Side-chain changes in a nanobody directed at a Planctomycetota protein

The target was the phospholipid/glycerol acyltransferase domain-containing protein from Planctomycetota.

Target sequence: MNAPRRAWYALLQQVARVLFVVVFGIRVYHRHRLPRRGGVLVVANHQSYLDPILAAVGMPRPYHPMARESLFRFAPFRWLIRSLYAFPVRRGRADVAAVREAMRRLKAGAVVLMFPEGTRTRDGSIRPLHGGPVAIAVRAAVPLVPMVIDGAFEAWPRTRPLPRPHTIRVACGRPVSAAQAAAGDPDDVMAGLRQQMLDLQAELRRMGAGAV

Starting nanobody, numbered sequentially: QVQLQESGGGLVQAGGSLRLSCAASERISNIFVMGWFRQGPGKEREFAAAIFPDVDTTYYADSVKGRFTISRDNDKNTVYLQMNSLKPDDTAVYYCAAVLNPYYTALFSRNYYDYWGQGTQVTVSS

Predicted structure:
């Protein structure tokens, strides 16, 4: 990736960081847990339309979002999200091309983000996670890192046309190595990741309550 | 549909080496995972090694790590298992296995694999 493109990403990341601190009081926790080098598959809960930006603010490195193919139909927006490393995935079916592209980017040392719940939450909770991310991480020989986004549901629930101010907290969990993931049952690995995410969410919520 | 044929088994003294081959009836770059399992006398089939032929990613059971090496030759449609520093406990029938499902992995489970070879006997004498 070339230096001007990284500078562009860093600029937009900083703009988003400042804006989200001002509007949402964003707080980021445990960002050091994300490996600084090499491919990483980040798995995050999905609370809102804000989540791709929240994840970007929460990470020490650029990441490559998997975005719905429909978002690439509007040329100005397509240009913007491609400039930020986005790549398309077809919703509602096995997308071999998207998986192959994610694999290529992971093998090249990129951070790729997935939302294994399959859809945004309806109540702010973390749903049972699908095992698909384990398959990708094992095949690419990269670690899995859980990430929790909390407060974004309250800031922009599916029932509102625009977001509103609400404190948002983002935290990284502990990495699961590719070897650990390969040795385990994929459903058990994802359940363990989900449990980490639940524990983190509880931690983040205690911080909010304790700030009375 | 894929047919798998193992070869290279035999009798070897402890500390010796063997190389097993598994020839596939189609291009192995189109196979999602190829693996080796082994079944000792009176035991269940257990995982030994696996490879993702398209990306050359490999995994090993703890019991063979550092001694066994899985590799592939896409031109010959063949996966190899190089077995070094063999022990009497390695005595087993070795099975080549494959799965074509690209999105579902449980590499260490024999139930994950759809296609199996007939097996080749490896005997390690003390």
């Amino acid at each position: 990736m070339n230096a001007p493109r990284r500078a562009w990403y860093a600029l937009l990341q900083q703009v988003a960081r400042v804006l989200f601190v001002v509007v949402f009081g964003i707080r980021v926790y445990h960002r050091h847990r994300l490996p600084r080098r090499g491919g990483v598959l980040v798995v995050a809960n999905h609370q809102s339309y804000l989540d791709p930006i929240l994840a970007a603010v929460g990470m020490p490195r650029p990441y490559h979002p998997m975005a719905r193919e429909s978002l690439f139909r509007f040329a100005p927006f397509r240009w913007l999200i491609r400039s930020l490393y986005a790549f398309p995935v077809r919703r509602g079916r096995a997308d071999v091309a998207a998986v192959r592209e994610a694999m290529r980017r992971l093998k090249a040392g990129a951070v790729v983000l997935m939302f294994p719940e399959g859809t945004r939450t309806r109540d702010g909770s973390i749903r049972p996670l699908h095992g698909g991310p384990v398959a990708i991480a094992v095949r690419a020989a990269v670690p899995l890192v859980p990430m929790v986004i909390d407060g974004a549901f309250e800031a922009w629930p599916r029932t509102r046309p625009l977001p509103r101010p609400h404190t948002i907290r983002v935290a990284c969990g502990r990495p699961v190595s590719a070897a650990q993931a390969a040795a385990g049952d994929p459903d058990d690995v994802m359940a363990g990741l989900r449990q980490q995410m639940l524990d983190l969410q509880a931690e983040l919520r205690r911080m909010g309550a304790g700030a009375v | 549909q894929v047919q798998l044929q193992e070869s290279g088994g035999g009798l070897v003294q402890a500390g010796g080496s063997l190389r097993l081959s598994c020839a596939a009836s189609e291009r192995i770059s189109n196979i999602f995972v190829m693996g080796w399992f082994r079944q000792g006398p009176g035991k269940e089939r257990e995982f030994a090694a696996a490879i993702f032929p398209d990306v050359d990613t490999t995994y090993y059971a703890d019991s063979v790590k550092g001694r066994f090496t899985i590799s592939r030759d896409n031109d010959k449609n063949t996966v190899y298992l190089q077995m070094n520093s063999l022990k009497p406990d390695d005595t087993a029938v070795y099975y080549c296995a494959a799965v074509l499902n690209p999105y579902y992995t449980a590499l260490f489970s024999r139930n994950y694999y759809d296609y199996w070879g007939q097996g080749t006997q490896v005997t390690v004498s003390s």

All structures and binding outcomes described here were computed, with no experimental measurement behind them.

In round 1, the F52Y and T57K variant was predicted to bind far more weakly than its parent, the starting design. In the parent's CDR2, F52 rested against target V138 and R139, while T57 hydrogen-bonded to target K107 and the R139 backbone. The variant could not be placed reliably. Lysine may have been repelled by these basic residues, although neither change was isolated.

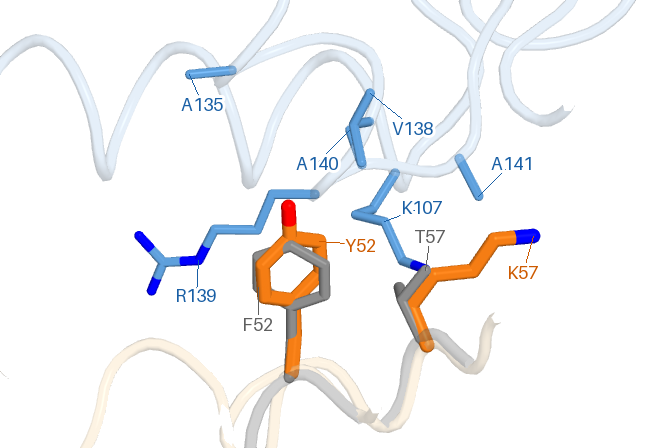
F52Y and T57K on the parent's pose near target K107, V138 and R139, with old side chains gray, new ones orange and target residues blue. Each close-up shows one of several predicted models, with close polar atoms joined by dashes; some don't hold up in repeat predictions, and the text doesn't count them.

Round 2 evaluated D56G and T105V, which gave a tighter predicted binder that became the parent. Binder position 56 made no lasting contact before or after. In CDR3, T105 had touched target A135, and valine reached V138 as well. Exchanging a hydroxyl for a methyl plausibly suited this nonpolar helical patch, though glycine's flexibility may also have contributed.

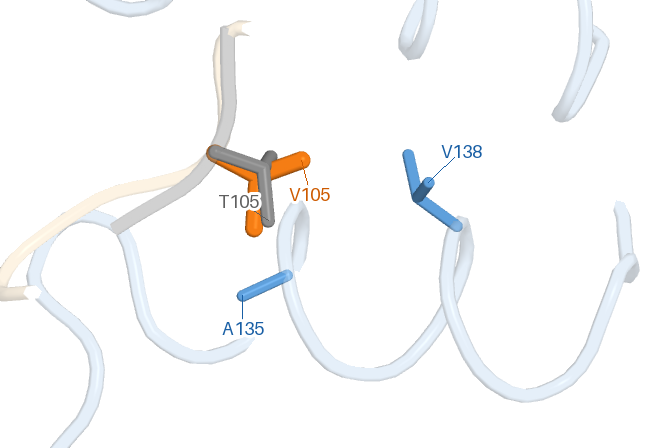
T105V beside target A135 and V138, with the old binder laid onto the new pose.

For predicted binding, D54W with N101W in round 3 was severely detrimental. Binder D54 had formed a salt bridge with target R139, whereas N101 had no stable contact. No dependable pose emerged, perhaps because a bulky, neutral indole could not replace that charge pair.

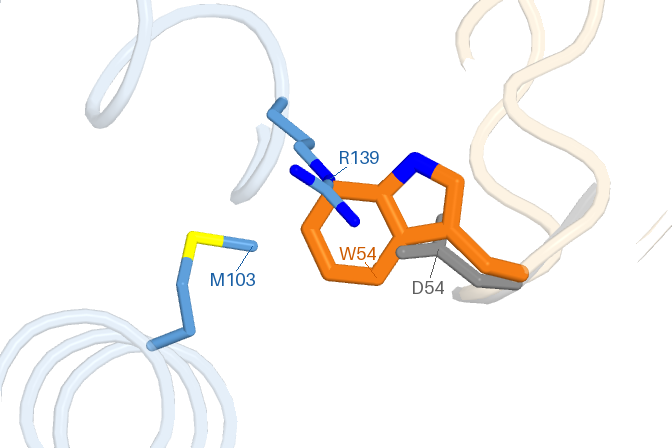
D54W on the parent's pose, with target M103 and R139.

Computationally, the binder carrying N30S in round 4 bound comparably to the parent, which was retained. Neither side chain at this CDR1 position engaged the target steadily. Elsewhere, binder Y59 lost its contact with target A179 at no evident cost.

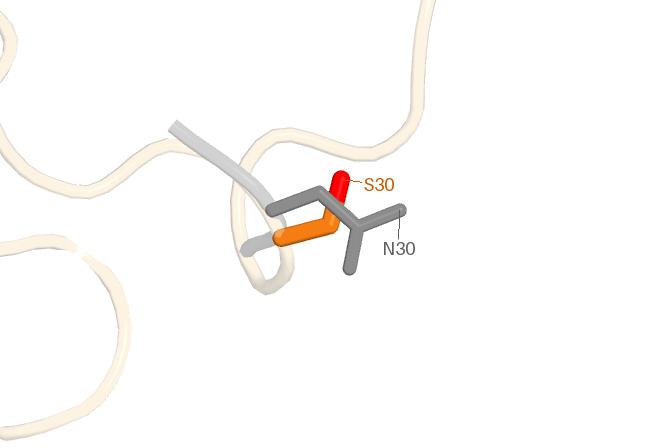
N30S, with no target residue near enough to draw.

When F52Y and D54Q were introduced in round 5, predicted affinity fell sharply, and the binding mode became uncertain. Glutamine lacked the charge that had paired with target R139, and tyrosine added a hydroxyl to a ring lying against target V138 and R139. Either could have been responsible.

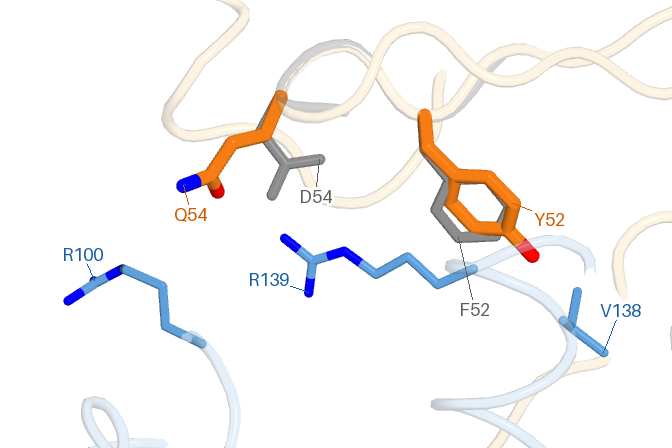
F52Y and D54Q on the parent's pose, with target V138 and R139.

In the Y104F and F108L variant of round 6, the modelled association was far weaker than in the parent. Binder Y104 had leaned on target P186, and F108 on target A182 and A183. Leucine may have covered the alanines less well than a flat ring, but without a trustworthy pose the lost tyrosine hydroxyl could not be excluded as a cause.

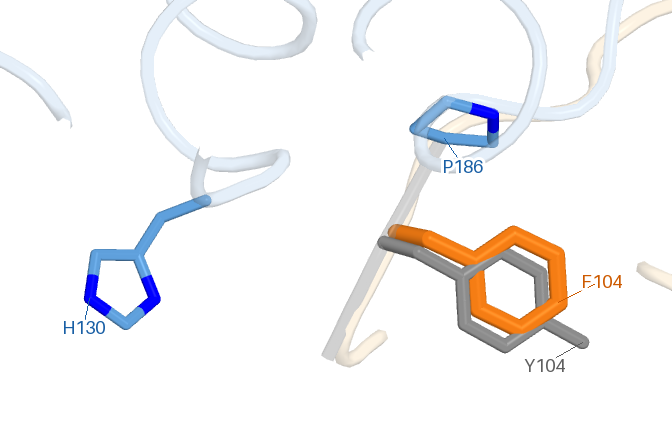
Y104F with target H130 and P186.

Round 7 tested Y104L and F108W, and the result was a looser predicted binder. L104 still touched target P186, and W108 still covered target A182 and A183. The contacts therefore did not explain the decline.

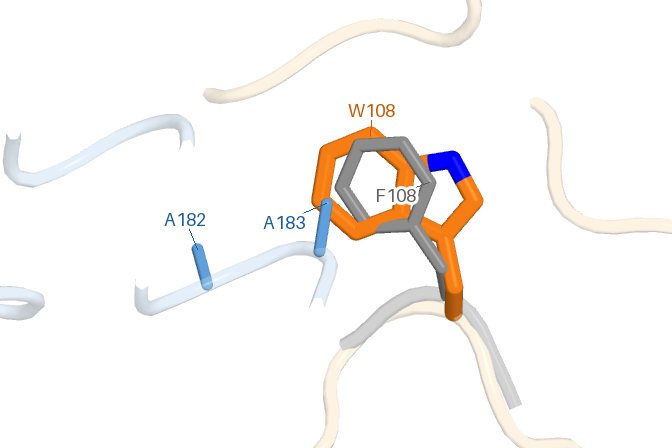
F108W with target A182 and A183.

As far as computed binding went, D54N with T57Y in round 8 was highly detrimental and left no credible pose. Asparagine kept aspartate's size without its attraction to the charge of target R139. Tyrosine was probably too large to reproduce threonine's short hydrogen bonds and close fit against target R139 and A141.

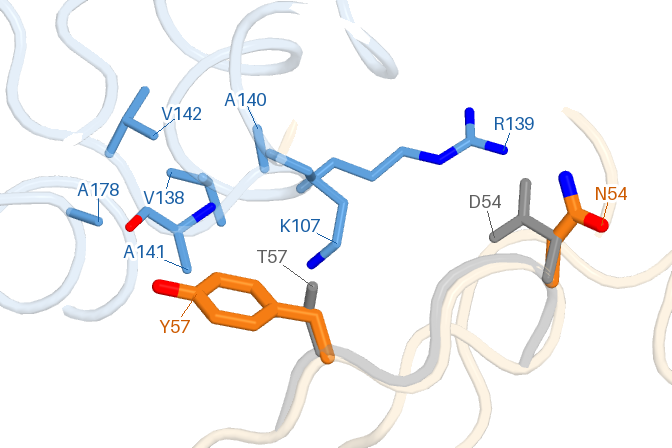
D54N and T57Y on the parent's pose, near target K107, R139 and A141.

In round 9, the binder carrying F52D and F108V was predicted to bind much less favorably than the parent, and its placement was unresolved. Both phenyl rings were gone, one from target V138 and R139, the other from target A182 and A183. Any attraction between aspartate and the arginine apparently failed to compensate for the lost nonpolar surface.

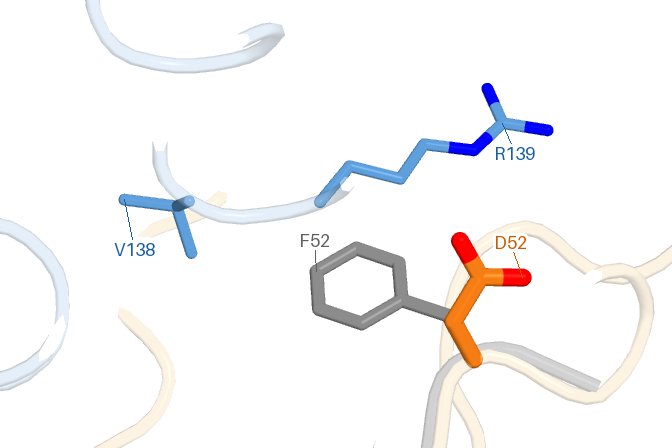
F52D on the parent's pose, with target V138 and R139.

With T57F and Y104E in round 10, expected affinity dropped steeply, and no convincing complex formed. The phenylalanine side chain could not hydrogen-bond to target K107 or the R139 backbone as threonine had. Glutamate also put a charge where a ring had met target P186, so both changes were possible causes.

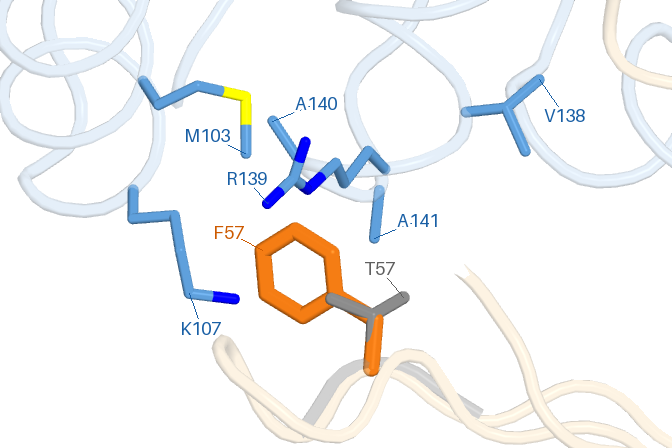
T57F on the parent's pose, near target K107, R139 and A141.

In the F52L and D54N variant of round 11, predicted binding was far weaker, with no reliable pose. Although conservative, these changes removed both an aromatic neighbor and the acidic partner of target R139. Hydrophobicity at one position and polarity at the other seemed insufficient to hold the arginine.

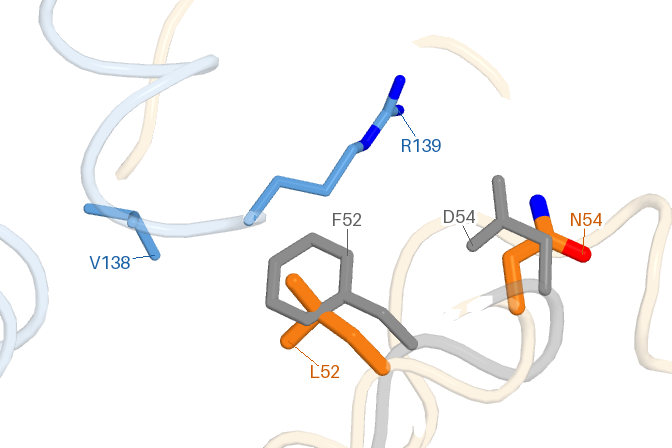
F52L and D54N with target V138 and R139.

Round 12 examined F32Y and Y104S, yielding a tighter modelled binder that became the parent. In CDR1, Y32 lay against target R139 as phenylalanine had. S104 only grazed target P186, and binder A106 also eased away from that proline. These contacts did not account for the gain, but suggested that a ring at position 104 was dispensable.

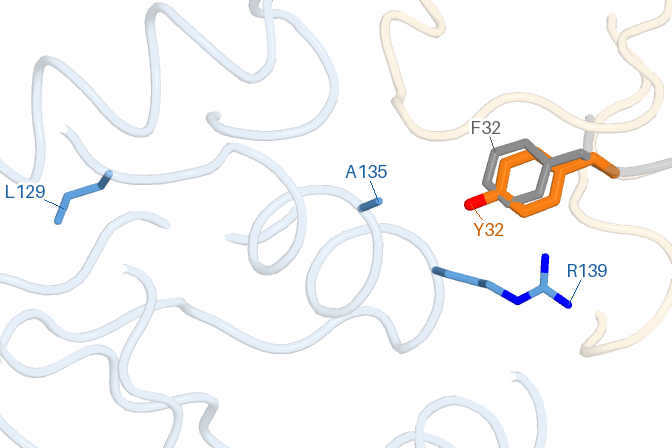
F32Y with target L129, A135 and R139.

For predicted binding, S104D with L107I in round 13 was detrimental. D104 settled against target P186 and I107 against target A182, where contact had been marginal, but binder V105 lost target A135 and V138. The new carboxylate also sat near target D187, and repulsion may have outweighed the closer packing.

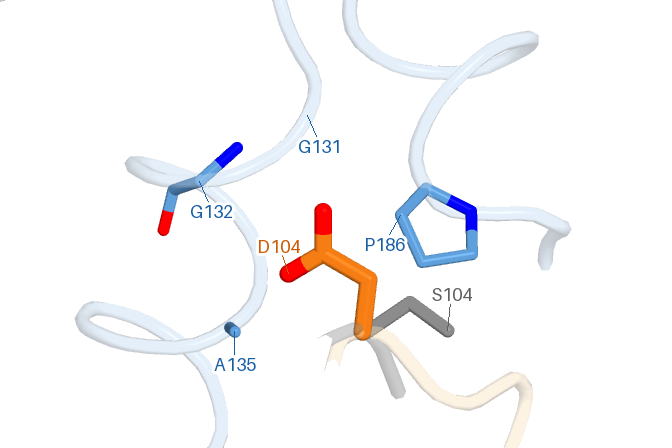
S104D with target G131, G132, A135 and P186.

Computationally, the binder carrying T57D in round 14 bound far less favorably than the parent and adopted no well-defined pose. This single change isolated the importance of position 57. Despite the nearby positive charges, aspartate apparently could not replace a hydroxyl bonded to target K107 and the R139 backbone, or threonine's fit against target A141.

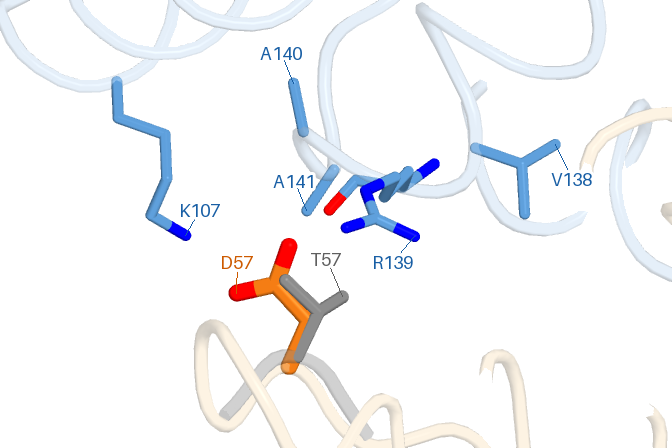
T57D on the parent's pose, near target K107, R139 and A141.

When Y32W and F108W were introduced in round 15, predicted affinity fell. W32 remained against target R139 and W108 against target A182 and A183, so no lost contact explained the result. Both variants containing F108W had fared worse, hinting that the indole fitted less well, though it was never tested alone.

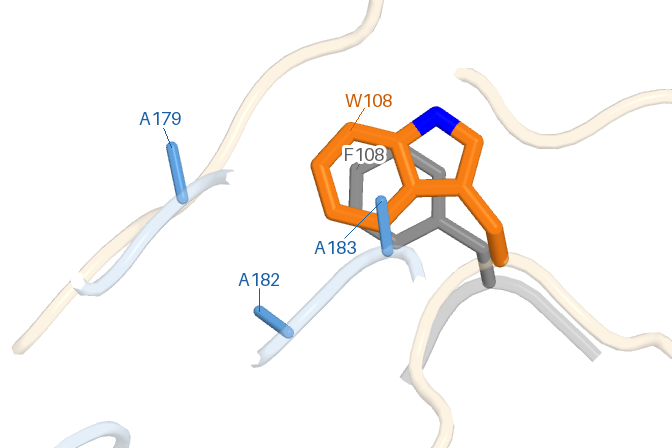
F108W with target A179, A182 and A183.

In the A106S variant of round 16, predicted binding was stronger than in the parent, and the change was kept. Alanine had merely brushed target G184 and P186. Serine hydrogen-bonded to the backbone of target A182 and A183, rested on G184 and made a backbone hydrogen bond with D185, plausibly satisfying exposed polar groups where the helix ended. Binder S104 also gained hydrogen bonds to target D187, and L107 closed onto target A182, although V105 lost target A135 and V138.

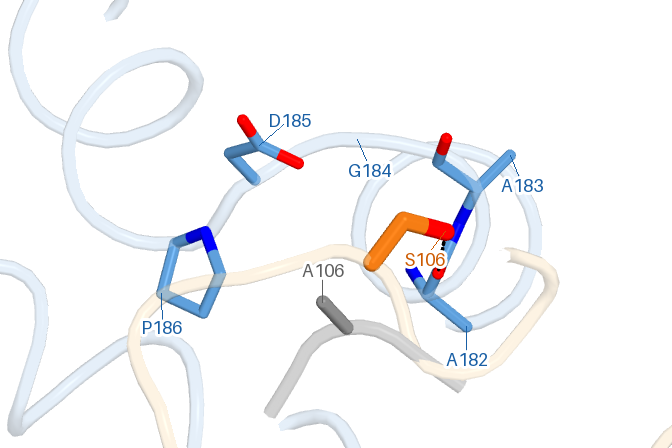
A106S with target A182, A183, G184, D185 and P186.

The best design thus combined F32Y, D56G, Y104S, T105V and A106S. It was predicted to bind far better than the starting nanobody, with moderate confidence in the modelled interface.

Final sequence: QVQLQESGGGLVQAGGSLRLSCAASERISNIYVMGWFRQGPGKEREFAAAIFPDVGTTYYADSVKGRFTISRDNDKNTVYLQMNSLKPDDTAVYYCAAVLNPYSVSLFSRNYYDYWGQGTQVTVSS

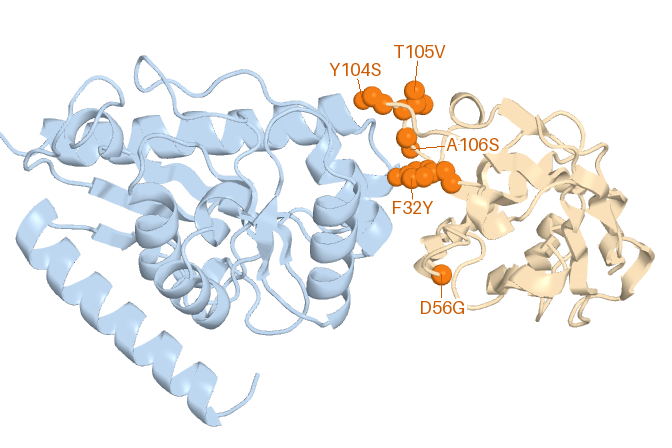
The whole final complex, with the target pale blue, the binder pale orange and side chains differing from the start as orange spheres.

Overall, the predictions favored a binder that engaged two patches of the target. Around target R139, they favored aromatic rings at binder positions 32 and 52, aspartate at 54 and threonine at 57, with V55 adding packing. Only for threonine was the preference isolated by a single change. Binder Y59, never varied, linked the patches by hydrogen-bonding to the backbone of target V138 and lying across target A178, A179 and A182.

Along target A182 to D187, the predictions favored small hydroxyl-bearing residues at binder positions 104 and, most clearly, 106, beside nonpolar L107 and F108. They disfavored charged or bulky residues at 57 and, on the evidence of paired changes, neutralizing D54, replacing F52 or F108, or placing an acid at 104 near target D187.